# Mutating a minibinder against a Pseudomonas DUF1652 domain-containing protein

The target was a DUF1652 domain-containing protein from Pseudomonas.

Target sequence: MKDYALSDLEIQNLLERALLPDVCMCLCKGDALTVTLIRQNDPGTSVSLGNISMQSLQSSRSIAYLVGELRYLLSVGEKASQRSTERRFGRL

Starting minibinder sequence: SEEEDAGLSPEERERRRRRRRIMRGILLMIREAGRDPEAEEELREFLENYGVSRREVRRSMRRYGVSSSEMERVLERVMS

Predicted structure:
């Protein structure tokens, strides 16, 4: 069945490009997207957001909003790195 | 840039650069997985999602100089 929608790969590509030069890793499980963003110059700084609805990412506006949210959280996470957000990465 | 990029089109250079970034992220996930079983299951899913081979991981470990016996153990568990 076809909805008129961006594919998983298209969404992944858009996010990855928008978040350069940082490393954006995407994992799709059905409609649930997990995005992990790792600071390129400081691998010990990262943020992960899970349970993002792929259906919610069907416009450039929604994707831009997610990009902004990820960049903000990465910035805040760097300052408050030891807070309770989902930190799953240490430094290399 | 690397000497491997010589003679490549801009598109090919970008594709290679992207793959290197992806592999760097994979190595970070491998390192963290040794400490967290939940991270290990997620790593397995990321490896499948990006179609990463064992050979690719080992090549990247050499390139970045970040190999350890713990990381090798994780790799054997998730890619066996």

All structures and binding outcomes described here are computer predictions, not laboratory measurements.

## R21E/Y50F

Binder Arg21, in helix 1, lay against target Leu20 and Val23. Binder Tyr50, in helix 2, rested on target Met25 and hydrogen-bonded to the Cys26 backbone. Here R21E/Y50F sharply lowered predicted binding relative to the parent sequence, the best design so far. The mutant could not be placed reliably on the target. Glutamate shortened the side chain and reversed its charge, while phenylalanine lacked the hydroxyl, so either change could have been responsible.

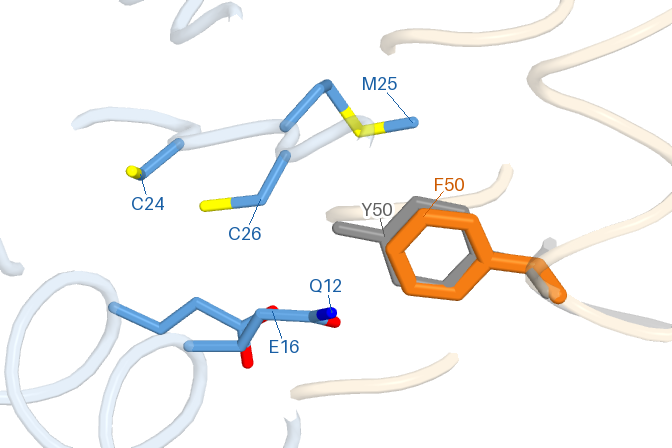
Y50F overlaid on the parent pose near target Cys24, Met25 and Cys26, with the old side chain gray, the new one orange and target residues blue. Throughout, dashed lines are the polar contacts of just the one model drawn; the text goes by what most predictions agree on, which may be fewer bonds.

## I22F

Binder Ile22, in helix 1, packed against target Met25. Predicted affinity after I22F stood far below that of the parent sequence, and no dependable bound arrangement emerged. Both side chains are hydrophobic, which suggested a problem of shape: a rigid ring may not have fitted the space beside Met25.

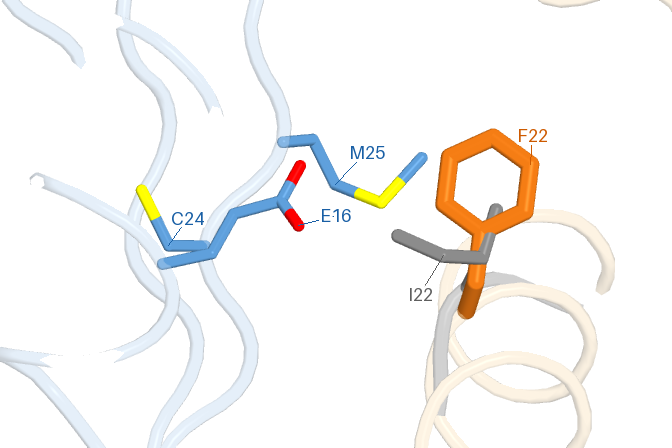
I22F overlaid on the parent pose near target Glu16, Cys24 and Met25.

## R18A/R21V

Binder Arg18, in helix 1, formed a salt bridge with target Glu16, and Arg21 covered target Leu20 and Val23. R18A/R21V was evaluated for its effect on binding, and the prediction was strongly unfavorable. The position of the binder became uncertain. Alanine cannot pair with glutamate, and valine lacks the reach of arginine's long chain, but the two effects could not be separated.

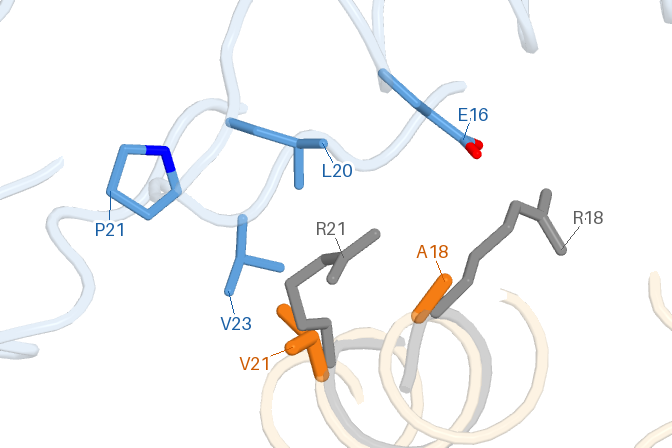
R18A/R21V overlaid on the parent pose near target Glu16, Leu20 and Val23.

## R31E/F46I/N49K

Binder Arg31, in helix 1, had no lasting target contact. In helix 2, Phe46 lay across target Met25, Cys26 and Leu27, and Asn49 hydrogen-bonded to the Cys26 backbone. In predicted binding, R31E/F46I/N49K was a regression from the parent sequence. No trustworthy complex was obtained. Loss of the broad ring or of the amide were both plausible causes, and the charge reversal at position 31 could not be excluded.

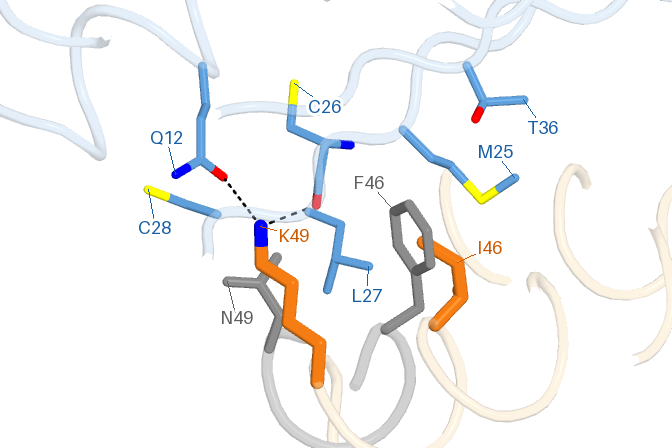
F46I and N49K near target Met25, Cys26, Leu27 and Cys28.

## E32Y

Binder Glu32, in helix 1, only grazed target Phe89, Gly90 and Arg91. Of the parent sequence and the E32Y mutant, neither was clearly the better predicted binder. Tyr32 settled against the target loop at Pro43 and Gly44. The site evidently had room for a ring, but the added packing brought no apparent benefit, and the mutation was dropped.

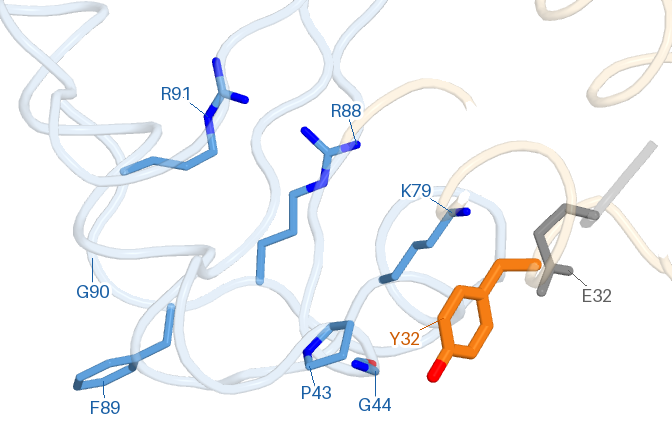
E32Y with target Pro43, Gly44, Phe89, Gly90 and Arg91.

## M29E

Binder Met29, in helix 1, leaned on target Met25. The modelled interaction of the M29E mutant lost much of the strength of the parent sequence, and its binding geometry was left unresolved. A carboxylate pressed against methionine would give up water without gaining a charged partner, which probably explained the loss.

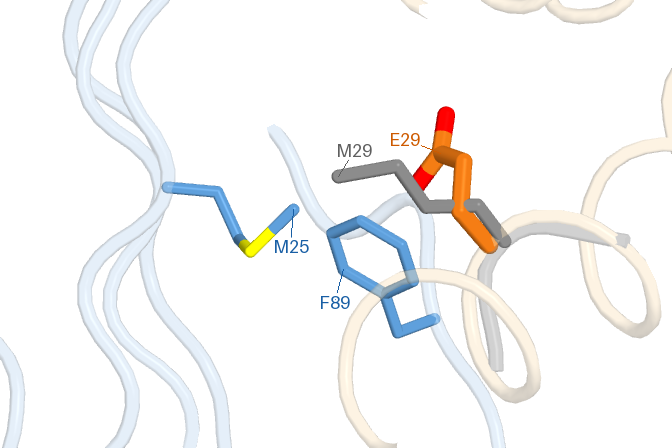
M29E overlaid on the parent pose near target Met25 and Phe89.

## Y50Q

Binder Tyr50 combined packing on target Met25 with a hydrogen bond to the Cys26 backbone. Here Y50Q greatly lowered predicted binding, leaving no reliable docking arrangement. Glutamine can form hydrogen bonds, but it probably could not reproduce both the flat surface and the reach of tyrosine.

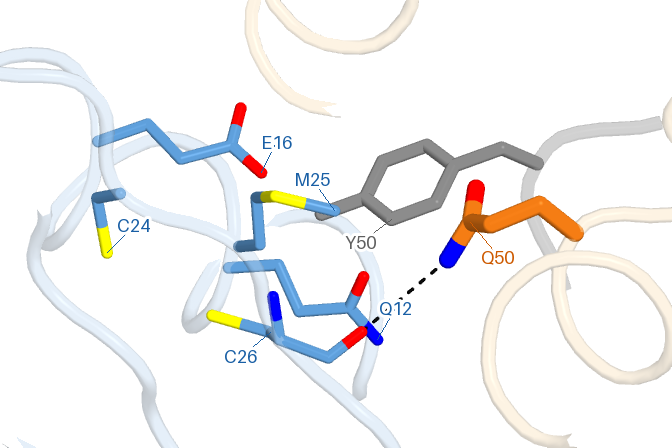
Y50Q near target Gln12, Cys24, Met25 and Cys26.

## N49Q

Binder Asn49 hydrogen-bonded to the backbone of Cys26, in a target strand. Computed affinity after N49Q stood above that of the parent sequence. Gln49 bonded to the backbone of both Cys26 and Cys28 and packed against Leu27. The extra methylene apparently let the same amide group reach further along the strand. This mutant became the parent sequence.

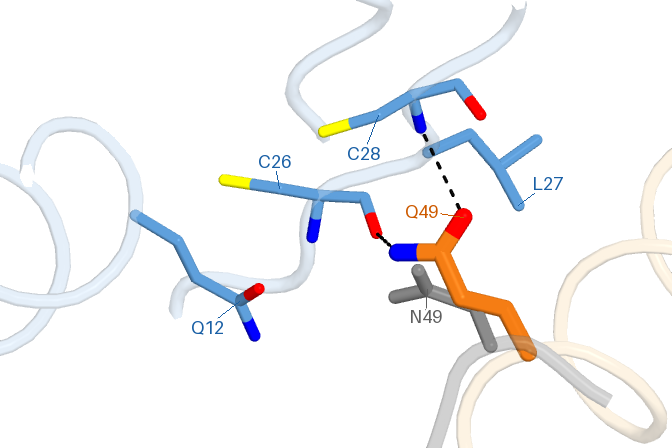
N49Q beside target Cys26, Leu27 and Cys28.

## E42D

Binder Glu42, in helix 2, lightly brushed target Leu27, Thr34 and Ser48. E42D was assessed for its effect on binding, and the computed verdict was unfavorable. Asp42 made no persistent contact with the target. Because the charge was unchanged, the shorter reach was a likely cause, although such faint original contacts explained the loss only in part.

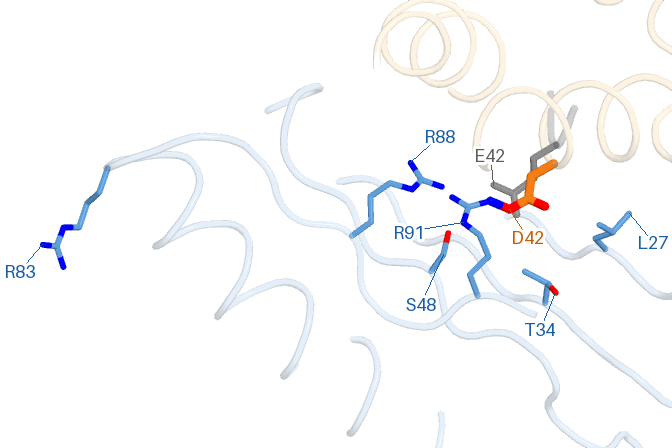
E42D with target Leu27, Thr34 and Ser48.

## E42L/F46N

Binder Glu42 sat at the fringe of target Leu27, Thr34 and Ser48, while Phe46 spanned Met25 to Leu27. For E42L/F46N, the prediction was essentially no change from the parent sequence. The binder shifted on the target, with Asn46 against Met25 and Leu27, and Leu42 skimming Leu27, Thr34, Thr36 and Ser48. The shift or the leucine may have compensated for the missing ring. Neither mutation was kept.

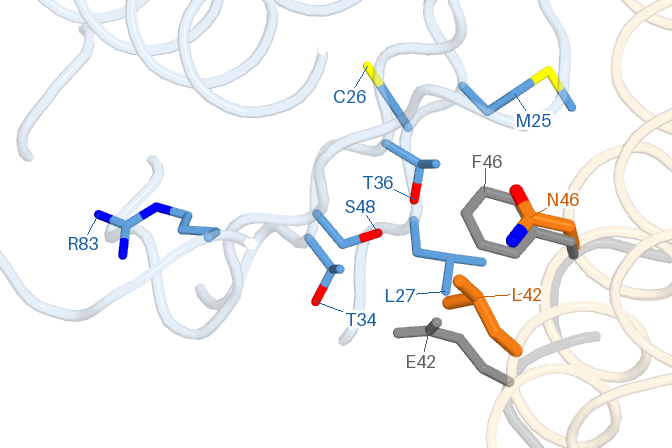
E42L/F46N with target Met25, Cys26, Leu27, Thr34, Thr36 and Ser48.

## M29L/R31M/E32Q on the N49Q background

In the parent sequence, binder Met29 packed on target Met25 and Thr36, while Arg31 and Glu32 made glancing contact with Pro43 and Arg83, respectively. Of the parent sequence and the M29L/R31M/E32Q mutant, the better predicted binder was the parent. Leu29 met Met25 and Ile38, Gln32 hydrogen-bonded to the Pro43 backbone, and Met31 found no stable partner. These reasonable-looking contacts did not account for the decline.

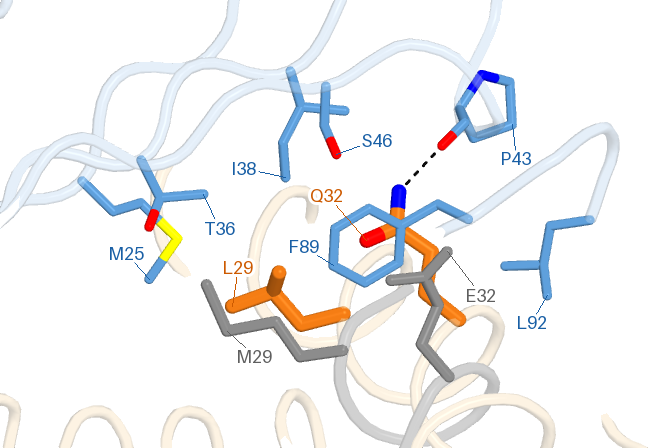
M29L and E32Q with target Met25, Thr36, Ile38 and Pro43.

## E38K/E45I/F46T

In binder helix 2, Glu38 had no regular target contact, Glu45 packed on target Leu27 and Lys29 and formed a salt bridge with the latter, and Phe46 covered Met25 to Leu27. The interaction of the E38K/E45I/F46T mutant was predicted to be far weaker than that of the parent sequence. No convincing bound structure resulted. Removing the partner of Lys29 while shrinking the adjacent ring probably undermined this helix's hold, though no single mutation could be blamed.

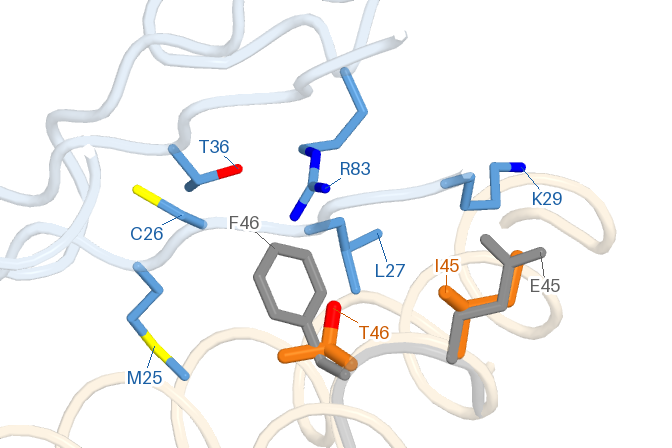
E45I and F46T overlaid on the parent pose near target Met25, Leu27 and Lys29.

## L28A/A39K

Binder Leu28, in helix 1, pressed against target Ile38 and Pro43, whereas Ala39, in helix 2, made no sustained contact. Here L28A/A39K raised predicted binding by a large margin. Ala28 still packed on Ile38 and Pro43, and Lys39 did not engage the target consistently. The smaller residue may have let helix 1 sit closer, but an indirect effect of lysine on charge or helix stability was also possible. Both mutations entered the parent sequence, joining N49Q.

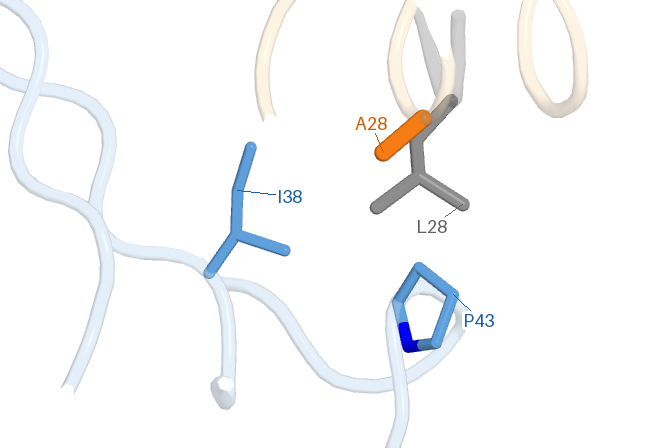
L28A beside target Ile38 and Pro43.

## I26L/E45D/Q49L

Binder Ile26, in helix 1, touched target Met25. Glu45 lay on target Leu27 and paired with Lys29, and Gln49 bonded to the Cys26 and Cys28 backbone. Modelled affinity after I26L/E45D/Q49L stood far below that of the parent sequence.

Leu26 still met Met25, and Asp45 kept the salt bridge, but Leu49 offered only packing on Leu27. Elsewhere, binder Tyr50 lost its bond to Cys26 and Met29 left target Thr36, while Glu42 gained a hydrogen bond to Thr36. The loss of backbone hydrogen bonding was the likeliest cause, although Q49L was not tested alone.

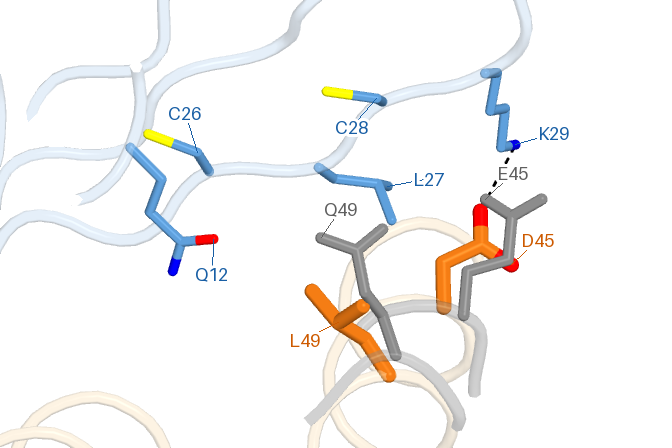
E45D and Q49L with target Cys26, Leu27, Cys28 and Lys29.

## M29G/F46E

Binder Met29 now contacted target Met25, Thr36 and Ile38, and Phe46 lay over Met25 to Leu27. M29G/F46E was evaluated for binding, and the prediction was highly unfavorable. The mutant had no well-defined position on the target. Glycine removed a side chain and tends to destabilize helices, while glutamate brought charge to a largely nonpolar patch. Either could have been costly.

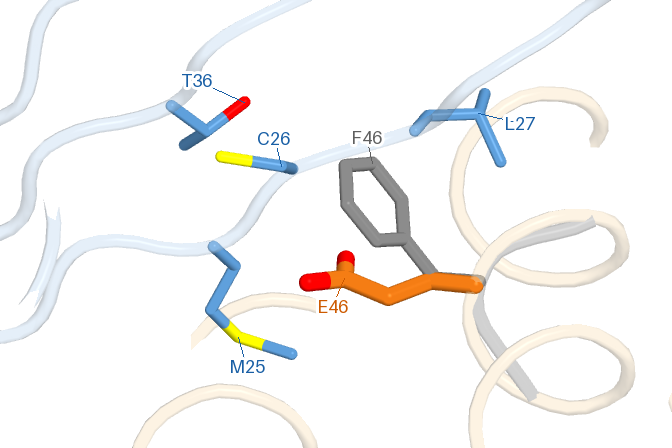
F46E overlaid on the parent pose near target Met25, Cys26, Leu27 and Thr36.

## Y50W

Binder Tyr50 packed on target Met25 and hydrogen-bonded to Gln12 and the Cys26 backbone. In computed binding, Y50W was a major regression from the parent sequence. Trp50 only skirted Gln12 and Glu16, and binder Met29 lost contact with target Thr36. Together with Y50Q, this suggested that neither a polar group nor an aromatic ring sufficed, and that the site needed tyrosine's particular geometry.

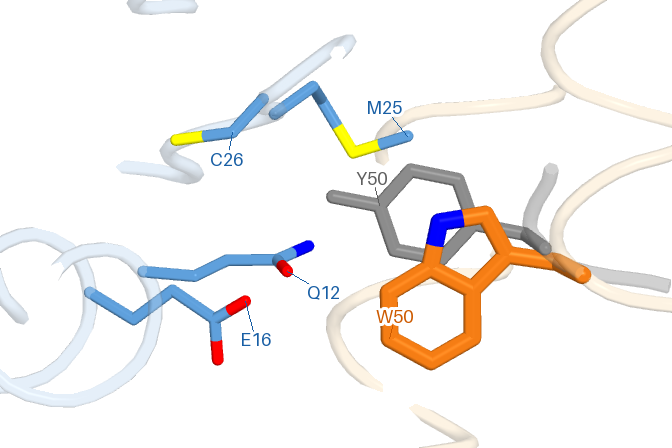
Y50W with target Gln12, Glu16, Met25 and Cys26.

## F46A

The ring of binder Phe46 rested on target Met25, Cys26 and Leu27. Between the parent sequence and F46A, the predictions favored the parent. Ala46 scarcely reached Leu27, and binder Met29 again lost Thr36. A methyl group probably covered too little of the strand, whereas the larger asparagine in E42L/F46N had retained some packing.

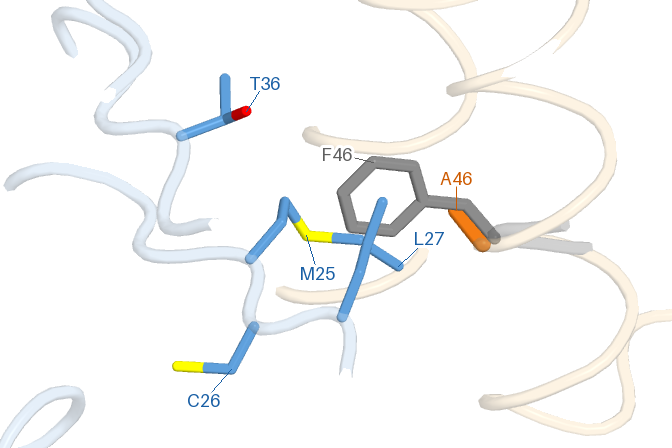
F46A with target Met25, Cys26, Leu27 and Thr36.

## M29L/R31M/E32Q on the L28A/A39K/N49Q background

In this parent sequence, binder Met29 packed on target Met25, Thr36 and Ile38, Arg31 grazed Pro43, and Glu32 lay against Gly44. The modelled interaction of the M29L/R31M/E32Q mutant gained strength over the parent sequence, and the mutations were kept.

Leu29 contacted Met25 and Ile38, Met31 now packed on Pro43, and Gln32 hydrogen-bonded to Ser46 as well as the Pro43 backbone. Binder Glu42 gained a hydrogen bond to target Thr36, and Phe46 added packing there. The same mutations had been unfavorable before L28A/A39K, so their value depended on the background. Ala28 may have made room for this part of helix 1 to approach the Pro43 loop.

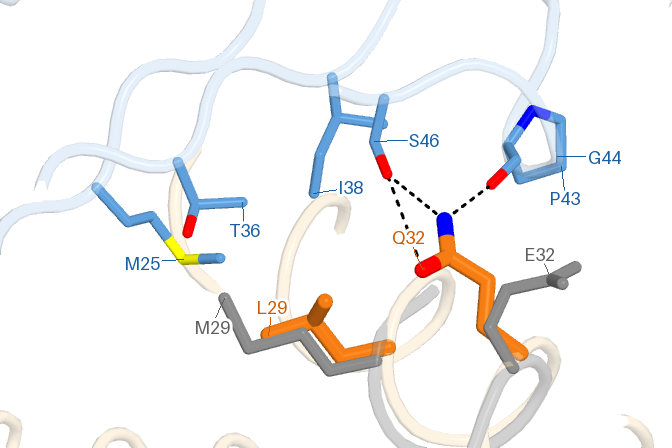
M29L and E32Q with target Met25, Ile38, Pro43, Gly44 and Ser46.

## The resulting design

The best design was L28A/M29L/R31M/E32Q/A39K/N49Q. It was predicted to bind far better than the starting sequence, with a confidently modelled interface.

Final sequence: SEEEDAGLSPEERERRRRRRRIMRGILALIMQAGRDPEKEEELREFLEQYGVSRREVRRSMRRYGVSSSEMERVLERVMS

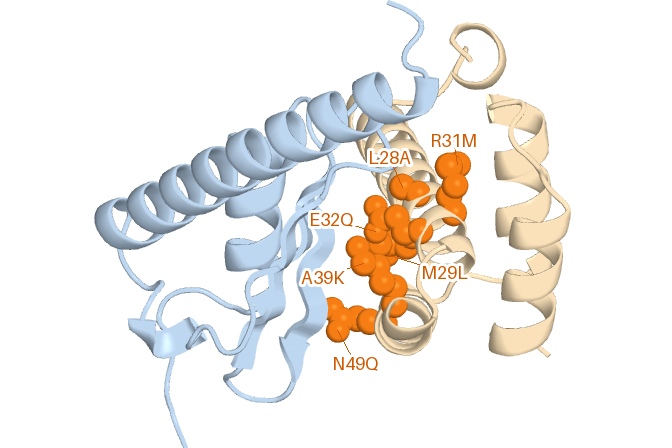
The final complex, with the target pale blue, the binder pale orange and side chains that differ from the start as orange spheres.

## What the target wanted from a binder

The predictions favored nonpolar cover for target Met25, supplied by binder Ile22, Ile26, Leu29, Phe46 and Tyr50. They also favored side chains able to hydrogen-bond to the neighboring strand backbone: tyrosine at binder position 50 for Cys26, and glutamine at 49 for Cys26 and Cys28.

At the target's Pro43 loop, the preferred combination was a small Ala28, a nonpolar Met31 and the amide of Gln32, in a background containing Lys39 and Leu29. Binder Glu42 reached target Thr36 and Ser48. The best design also retained salt bridges from binder Arg18 to target Glu16 and from binder Glu45 to target Lys29, along with Arg21 over Leu20 and Val23, although these three binder residues were never mutated alone.

The predictions argued against phenylalanine at binder position 22, a negative charge at 29, shortening Glu42 to aspartate, trimming Phe46 to alanine, and replacing Tyr50 with glutamine or tryptophan. Around the Pro43 loop, they favored judging mutations together with the sequence that carried them.